How does a binder cover a greasy surface that is studded with charges? This site, on a transcription elongation factor from Candidatus Verstraetearchaeota, mixes hydrophobic side chains with acidic and basic ones across helix, strand and loop. Burying the hydrophobic ones is favorable, but covering a charge costs energy unless a polar partner replaces the displaced water.

The target sequence: MGGRKRRKIIKKPPKRLPTVFACPNCGNKSISIDVKKEEGRALVRCGVCGIKAEVQISPIEDAVDAYGKFIDDYYHERKLIVAQAGS

The starting binder, a nanobody: QVQLQESGGGLVQAGGSLRLSCAASGSTDFIFAEGWYRQAPGKEREFVAGILGYINTFYADSVKGRFTISRDNDTVYLQMNSLKPEDTAVYYCAASTPTSGYYGSYKYYWGQGTQVTVSS

Here is the predicted structure of the unmutated complex.
């Protein structure tokens, strides 16, 4: 008779760690990305150093695409600031 | 969408100190970089200091060692020490918001300015 309690092994997959992105401003793995597909944008923020930005995304794009655009924006702006400081 | 308001300007004797504040309001989720510029009468507006997030700071050579930019949430500060008469100017807070996906287009926001006068 199979009356003993059978443990149903429903291992939740290990909690998927959020995809963690390196922050180009401080170097910590602390970039979070809030993808707002209905609005065609993503909000990017570093939880450590406070840098933040908005990037535009298409319906087929995700957090990785938003991260790449953020990186391009960051280095472009950093170049502008460095040029101004050298004057 | 972003409004910047400076405060803390005034009259101070040479060698003195002032602390400027810049409060940002509106759609501040977009603010990428913030900074201070100044314009003396008859001169072009010049860069003073900039900050990316809370930690990466940039200064014009004329103010290095005397001025410190910092940020606390949506308020940016400029601590000005060892002030000189040549620091006399209207000081403007600025913020940039990237409009990425459009090849690095940026929108810049400016405050109305606060007067700093350093007497000898």
């Amino acid at each position: 008779m199979g009356g003993r309690k059978r443990r149903k092994i429903i291992k939740k997959p290990p909690k998927r760690l959020p995809t963690v992105f390196a922050c180009p401003n401080c170097g910590n793995k602390s970039i979070s990305i809030d993808v707002k597909k209905e609005e065609g944008r993503a909000l990017v923020r570093c939880g450590v150093c406070g840098i933040k930005a908005e990037v535009q995304i298409s319906p087929i794009e995700d957090a990785v695409d938003a991260y790449g655009k953020f990186i391009d924006d960051y280095y472009h702006e950093r170049k502008l600031i460095v040029a101004q400081a050298g004057s | 969408q972003v409004q910047l308001q400076e405060s803390g300007g005034g009259l101070v004797q040479a060698g003195g100190s002032l602390r400027l504040s810049c409060a940002a309001s509106g759609s501040t989720d977009f603010i990428f970089a913030e900074g201070w510029y100044r314009q003396a009468p008859g001169k072009e507006r010049e860069f003073v200091a900039g900050i990316l997030g809370y930690i990466n700071t940039f200064y014009a050579d004329s103010v290095k060692g005397r001025f410190t930019i910092s940020r606390d949430n949506d308020t940016v500060y400029l601590q000005m020490n060892s002030l000189k008469p040549e620091d006399t100017a209207v000081y403007y807070c600025a913020a940039s918001t990237p409009t990425s996906g459009y090849y690095g287009s940026y929108k810049y926001y400016w405050g109305q300015g606060t007067q700093v006068t350093v007497s000898s």

Residues are numbered sequentially along each chain rather than by an antibody scheme, and CDR1 to CDR3 are the binding loops. All structures and outcomes here are computed, not measured. Each step edits the reference, the best design so far, and is compared with it.

What follows from changing leucine 52 to isoleucine and tyrosine 59 to phenylalanine, both in CDR2?

Prediction: The variant ranks worse. Ile52 keeps leucine's backbone hydrogen bond to target Asn25 and its contacts with target Tyr74, Arg78 and Ile81, while position 59 still only grazes target Ala85. However, binder Phe32 loses target Ala53 and Phe70, and binder Thr28 loses its backbone bond to target Lys52. Isoleucine's different branching may shift the fit, though neither edit is tested alone.

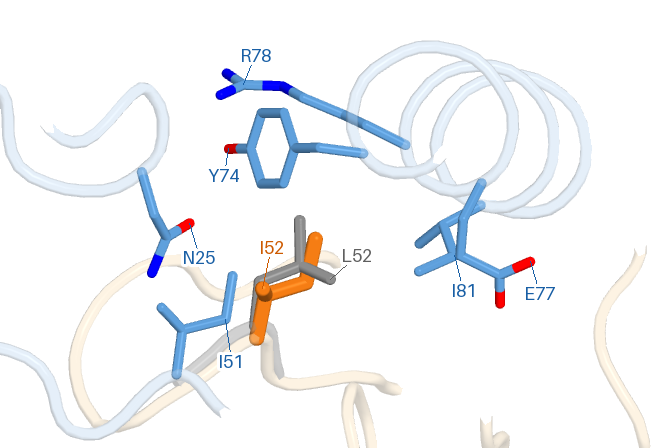
Leucine 52 to isoleucine near target Asn25, Tyr74, Arg78 and Ile81, with the old side chain gray, the new one orange and target residues blue. Throughout, dashed lines are the polar contacts of just the one model drawn; some don't hold up in repeat predictions, and the text doesn't count them.

How does tyrosine 106 to serine, in CDR3, fare?

Prediction: This edit is expected to enhance affinity and becomes the reference. The tyrosine lies against target His76 and Glu77 and hydrogen-bonds to the backbone of target Asp73. Serine instead bonds to Glu77, and binder Ser100 gains contact with target Gln56. A small hydroxyl donor may suit the carboxylate better than a covering ring.

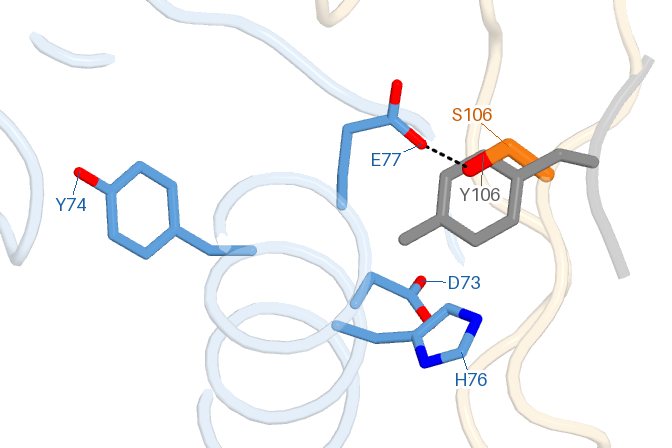
Tyrosine 106 to serine beside target Asp73, His76 and Glu77.

What happens in CDR2 with isoleucine 55 to lysine and phenylalanine 58 to arginine?

Prediction: Predicted affinity is far lower, and the binder cannot be placed reliably. In the reference, Ile55 rests on target Asn25, Cys26 and Cys49, and Phe58 on target Arg78, Ile81 and Val82. Both edits bring charge to largely nonpolar contacts, and arginine could also repel Arg78. Either may be responsible.

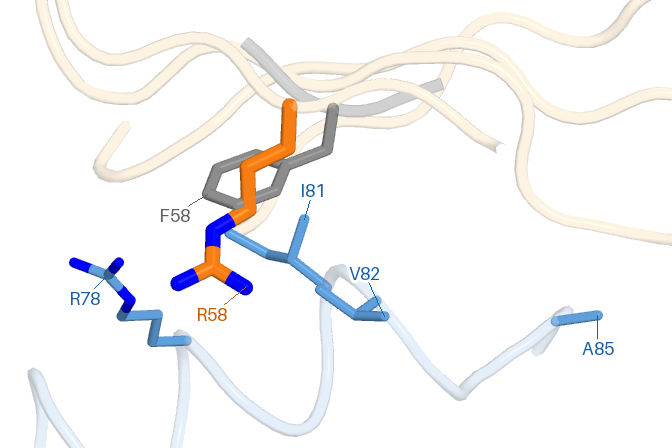
Phenylalanine 58 to arginine near target Arg78, Ile81 and Val82.

What about phenylalanine 30 to leucine in CDR1, with glycine 101 to lysine in CDR3?

Prediction: The pair ranks far worse and yields no dependable model of the complex. Phe30 normally meets target Leu43 and Glu54, while Gly101 just brushes target Lys69 and Asp73. Lysine might repel Lys69 or restrict a bend that glycine allows, but its effect cannot be separated from the leucine's.

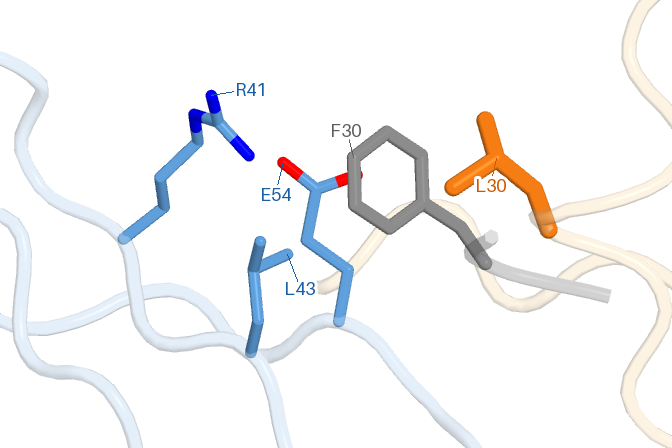
Phenylalanine 30 to leucine near target Arg41, Leu43 and Glu54.

How does the design respond to leucine 52 to histidine in CDR2?

Prediction: The edit is expected to reduce affinity greatly, leaving the binding arrangement uncertain. Leu52 nestles among target Tyr74, Ile81 and the long side chain of Arg78. A flat, polar ring probably fits poorly there and lacks partners for its nitrogens.

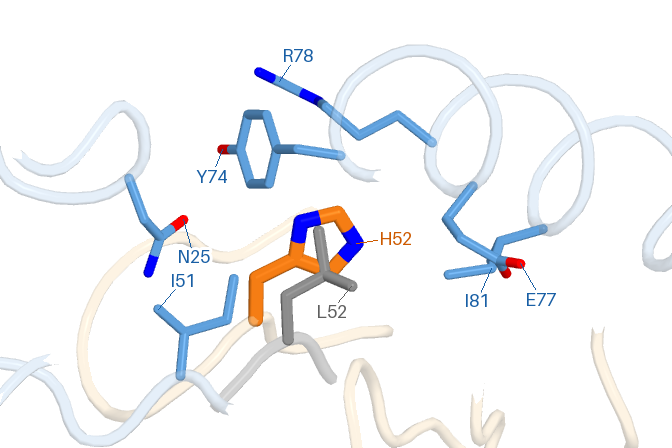
Leucine 52 to histidine among target Tyr74, Arg78 and Ile81.

What comes of phenylalanine 58 to tyrosine in CDR2?

Prediction: The ranking is about the same, so the reference stays. The ring still touches target Ile81 and Val82, and its contact with target Arg78 becomes a hydrogen bond. Binder Phe47 loses target Ile81, and binder Pro98 loses target Ala53. The added hydroxyl seems tolerated without a net benefit.

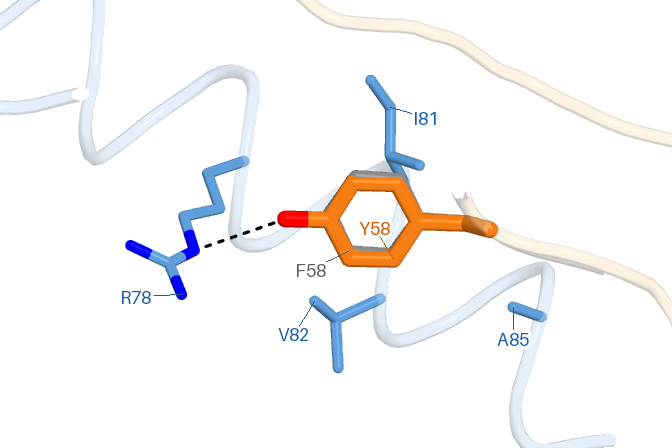
Phenylalanine 58 to tyrosine near target Arg78, Ile81 and Val82.

What is the effect of asparagine 56 to aspartate in CDR2?

Prediction: Predicted affinity is lower. Asn56 hydrogen-bonds to both the backbone and side chain of target Asn25. Aspartate trades these bonds for a salt bridge with target Arg78, and binder Ile55 also loses Asn25. The charge pair apparently cannot replace an amide that both donates and accepts hydrogen bonds.

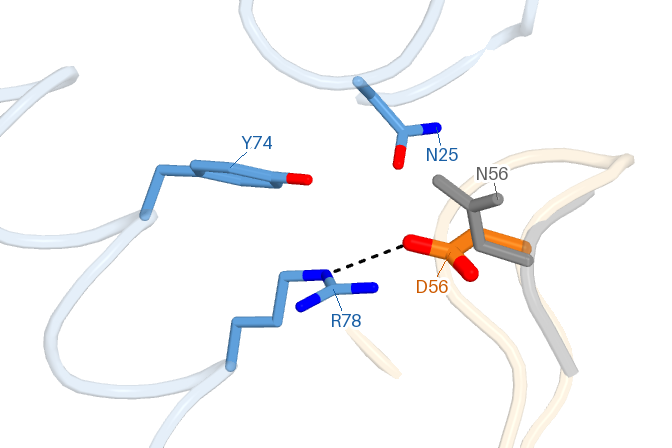
Asparagine 56 to aspartate near target Asn25, Tyr74 and Arg78.

How does tyrosine 108 to leucine, in CDR3, compare?

Prediction: It ranks far worse. Tyr108 hydrogen-bonds to target Glu77, whereas leucine makes no lasting contact with the target. Binder Pro98 gains Glu77 and loses target Ala53, but proline cannot donate a hydrogen bond. The tyrosine's reach and hydroxyl probably help satisfy this covered charge.

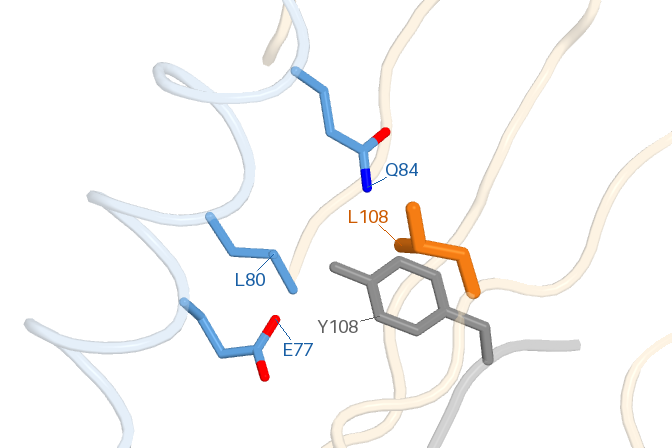
Tyrosine 108 to leucine near target Glu77, Leu80 and Gln84.

And serine 96 to isoleucine, also in CDR3?

Prediction: Predicted affinity is essentially unchanged, and the edit is not kept. Serine's hydrogen bond to target Glu77 gives way to a glancing touch, and binder Phe32, Pro98 and Ser100 each lose some target contact. The contacts do not explain why this costs so little, although other donors may be enough for Glu77.

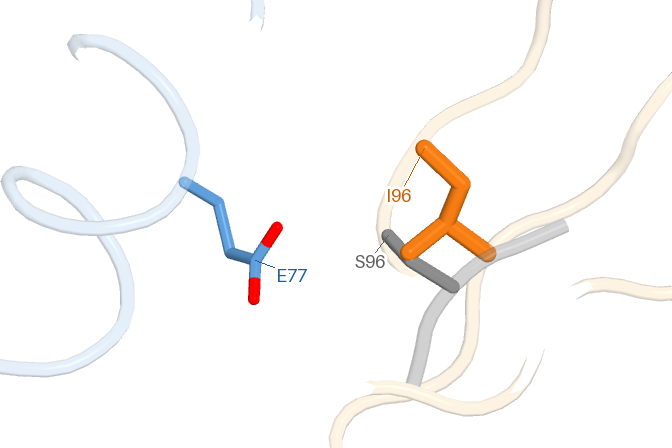
Serine 96 to isoleucine beside target Glu77.

What does phenylalanine 32 to tryptophan do in CDR1?

Prediction: Affinity is expected to fall sharply. Both rings contact target Ile51, Ala53, Phe70, Asp73, Tyr74 and Glu77, between strand and helix. Around them, the backbone bond to target Lys52 passes from binder Thr28 to Asp29, binder Ile55 loses target Asn25, and binder Pro98 loses target Asp73. The larger ring may crowd the pocket and displace its neighbors.

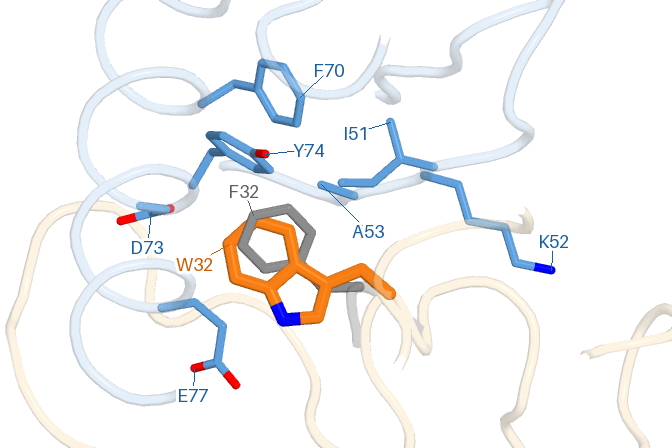
Phenylalanine 32 to tryptophan among target Ile51, Ala53, Phe70 and Tyr74.

Where do isoleucine 55 to valine and phenylalanine 58 to histidine leave CDR2?

Prediction: The design ranks worse. Val55 only skims target Asn25 and Cys49, and His58 holds target Ile81 but lets go of Arg78 and Val82. Target Tyr74 loses binder Leu52 and gains a hydrogen bond from binder Asn56. Thinner hydrophobic coverage is a plausible cause, with the blame not assignable to either edit from this step.

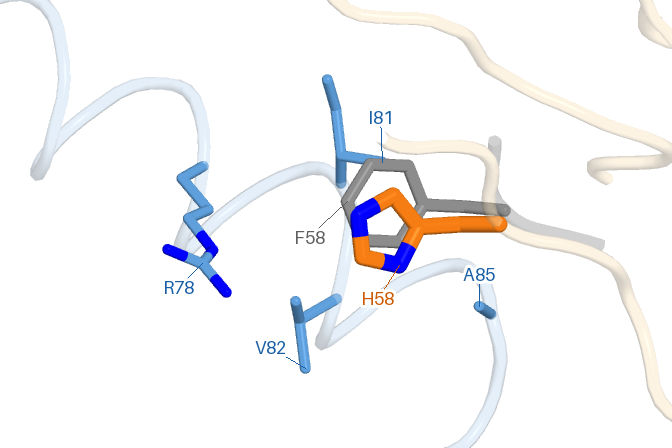
Phenylalanine 58 to histidine near target Arg78, Ile81 and Val82.

What results from tyrosine 59 to methionine in CDR2, with serine 100 to tyrosine in CDR3?

Prediction: Together they are expected to reduce affinity. Position 59 remains marginal, next to target Ala85. Ser100 touches target Gln56 and bonds to its backbone, whereas Tyr100 lies against target Asp72 and Asp73, bonding to the latter through its own backbone. Binder Tyr102 takes over contact with Gln56. A ring may suit this acidic patch poorly, but the methionine could also contribute.

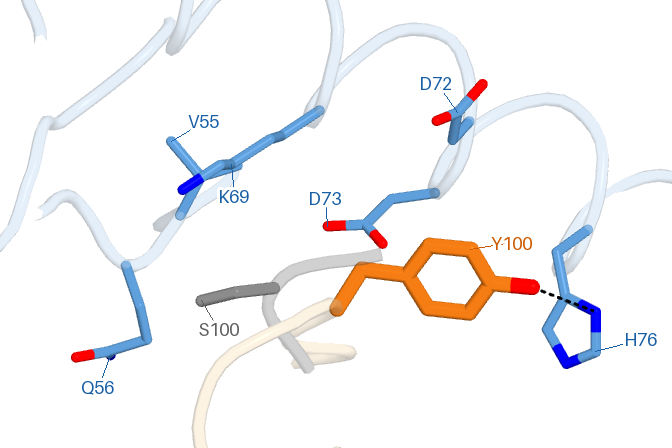
Serine 100 to tyrosine near target Gln56, Asp72 and Asp73.

How do phenylalanine 32 to histidine in CDR1 and glycine 53 to threonine in CDR2 perform?

Prediction: They rank far worse, with no trustworthy placement on the target. Histidine brings polarity to the pocket by target Ile51 and Phe70. Threonine adds bulk where Gly53 passes close to target Asn25, Cys49, Gly50 and Ile51. Either could disrupt the fit.

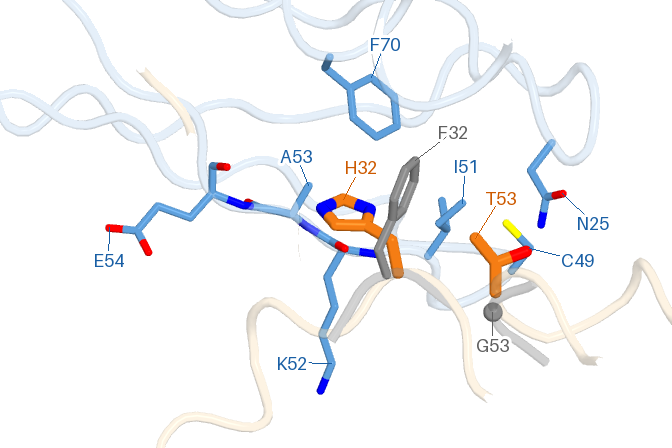
Phenylalanine 32 to histidine and glycine 53 to threonine, overlaid on the reference's pose near target Asn25, Cys49, Ile51 and Phe70.

What of phenylalanine 32 to leucine in CDR1, with serine 105 to leucine in CDR3?

Prediction: Predicted affinity is higher, and both edits enter the reference. Leu32 retains target Ile51, Asp73, Tyr74 and Glu77 while releasing Ala53 and Phe70. Ser105 grazes target His76, but Leu105 has no persistent target contact. Binder Leu52 gains contact with target Ile51, and binder Ser96 with target Glu77. A smaller hydrophobe at 32 may let the loops settle closer, though an indirect effect of Leu105 remains possible.

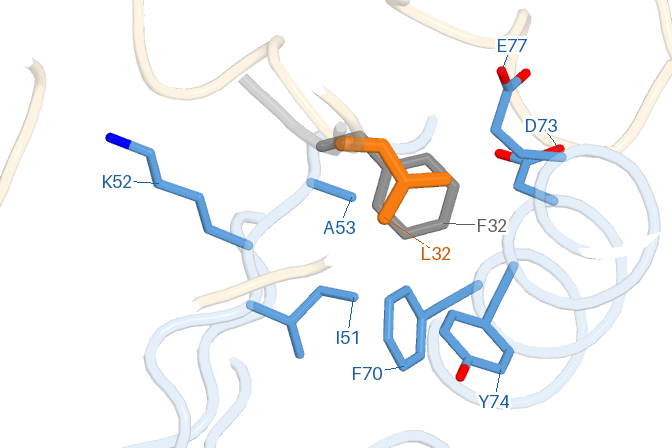
Phenylalanine 32 to leucine among target Ile51, Asp73, Tyr74 and Glu77.

What happens with phenylalanine 30 to serine in CDR1 and tyrosine 54 to asparagine in CDR2?

Prediction: The variant ranks better and becomes the reference. Ser30 still touches target Glu54. Asn54 keeps the backbone-to-backbone bond with target Cys49 and adds a side-chain bond to that backbone, giving up contact with target Gly50. Binder Leu32 loses target Tyr74, and binder Gly101 loses a backbone bond to target Asp73. The new bond may help, as may a polar neighbor for Glu54, but the credit belongs to the pair.

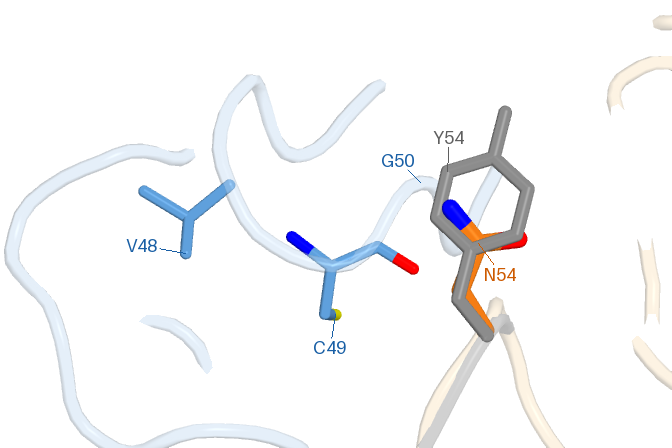
Tyrosine 54 to asparagine beside target Val48, Cys49 and Gly50.

How does isoleucine 55 to valine fare on its own in CDR2?

Prediction: It ranks about level, and the reference keeps isoleucine. Valine retains target Cys49 but loses Asn25 and Cys26. Binder Pro98 gains target Glu77, and binder Gly104 gains a backbone bond to target His76. This tolerance points toward His58 as the trouble in the earlier pairing, although the reference has since changed.

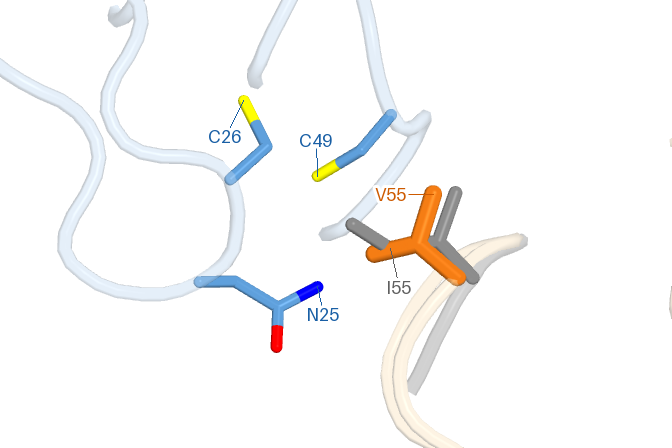
Isoleucine 55 to valine near target Asn25, Cys26 and Cys49.

What follows from glycine 53 to isoleucine and tyrosine 59 to glycine, both in CDR2?

Prediction: These edits are expected to reduce affinity greatly, and no convincing complex emerges. Isoleucine probably lacks room where Gly53 skirts target Asn25 and Cys49 through Ile51. Tyr59 hardly reaches target Ala85, but removing its side chain could loosen the nanobody itself.

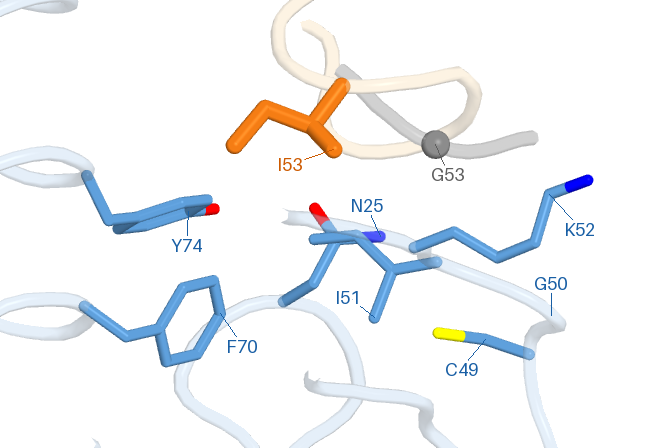
Glycine 53 to isoleucine near target Asn25, Cys49, Gly50 and Ile51.

What comes of aspartate 29 to serine in CDR1, with glycine 53 to leucine in CDR2?

Prediction: The variant ranks far worse, its position on the target unresolved. Serine cannot form Asp29's salt bridge with target Lys52, and leucine adds bulk beside target Cys49 and Ile51. Every variant replacing Gly53 fares very poorly, which suggests a tight space, although each also carries another edit.

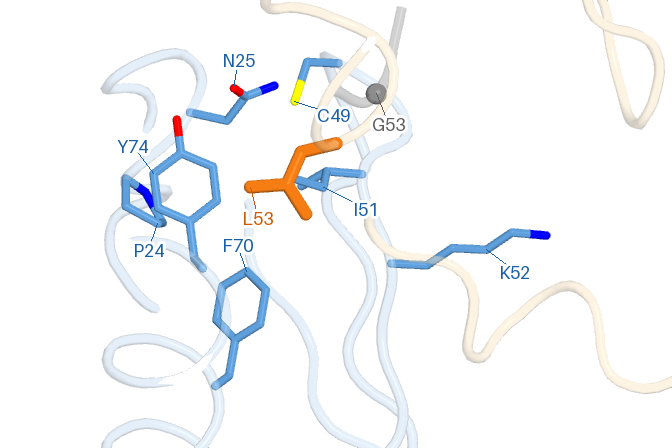
Aspartate 29 to serine and glycine 53 to leucine are the edits, with the close-up showing the latter overlaid on the reference's pose near target Asn25, Cys49 and Ile51.

The best design overall carries phenylalanine 30 to serine, phenylalanine 32 to leucine, tyrosine 54 to asparagine, serine 105 to leucine and tyrosine 106 to serine. It ranks far better than the start, and its interface is predicted with confidence.

Its sequence: QVQLQESGGGLVQAGGSLRLSCAASGSTDSILAEGWYRQAPGKEREFVAGILGNINTFYADSVKGRFTISRDNDTVYLQMNSLKPEDTAVYYCAASTPTSGYYGLSKYYWGQGTQVTVSS

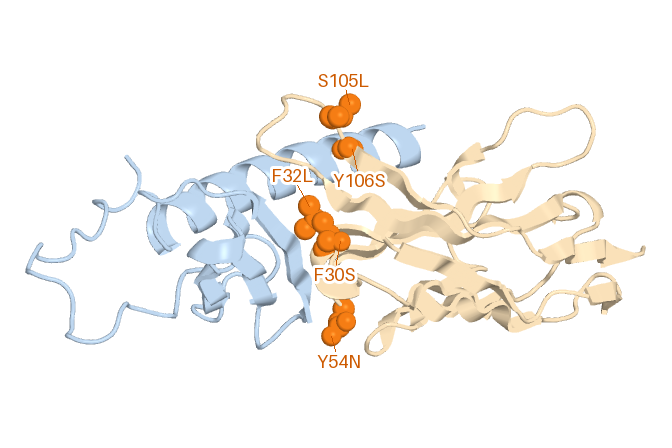
The final complex, with the target pale blue, the binder pale orange and side chains that differ from the start as orange spheres.

The predictions favor a hydrophobic center of moderate size: leucines at binder positions 32 and 52 against target Ile51 and the neighboring helix, phenylalanine or tyrosine at 58 over target Ile81 and Val82, and isoleucine or valine at 55 by target Cys49. Glycine appears safest at 53.

Around that center, they favor well-placed polar groups. Binder Tyr108 bonds to target Glu77, while binder Asn56 and Asn54 bond to target Asn25 and Cys49. Serine is preferred to tyrosine at 106 and accompanies an improvement at 30. The final model also pairs binder Asp29 and Asp74 with target Lys52, and sets framework Tyr37 and Phe47 against target Gln84, though these contacts are not tested individually.

The predictions disfavor tryptophan at 32, histidine at 52, aspartate at 56 and leucine at 108. Less certainly, because the edits come in pairs, they argue against any added bulk at 53 and positive charge at 55, 58 or 101.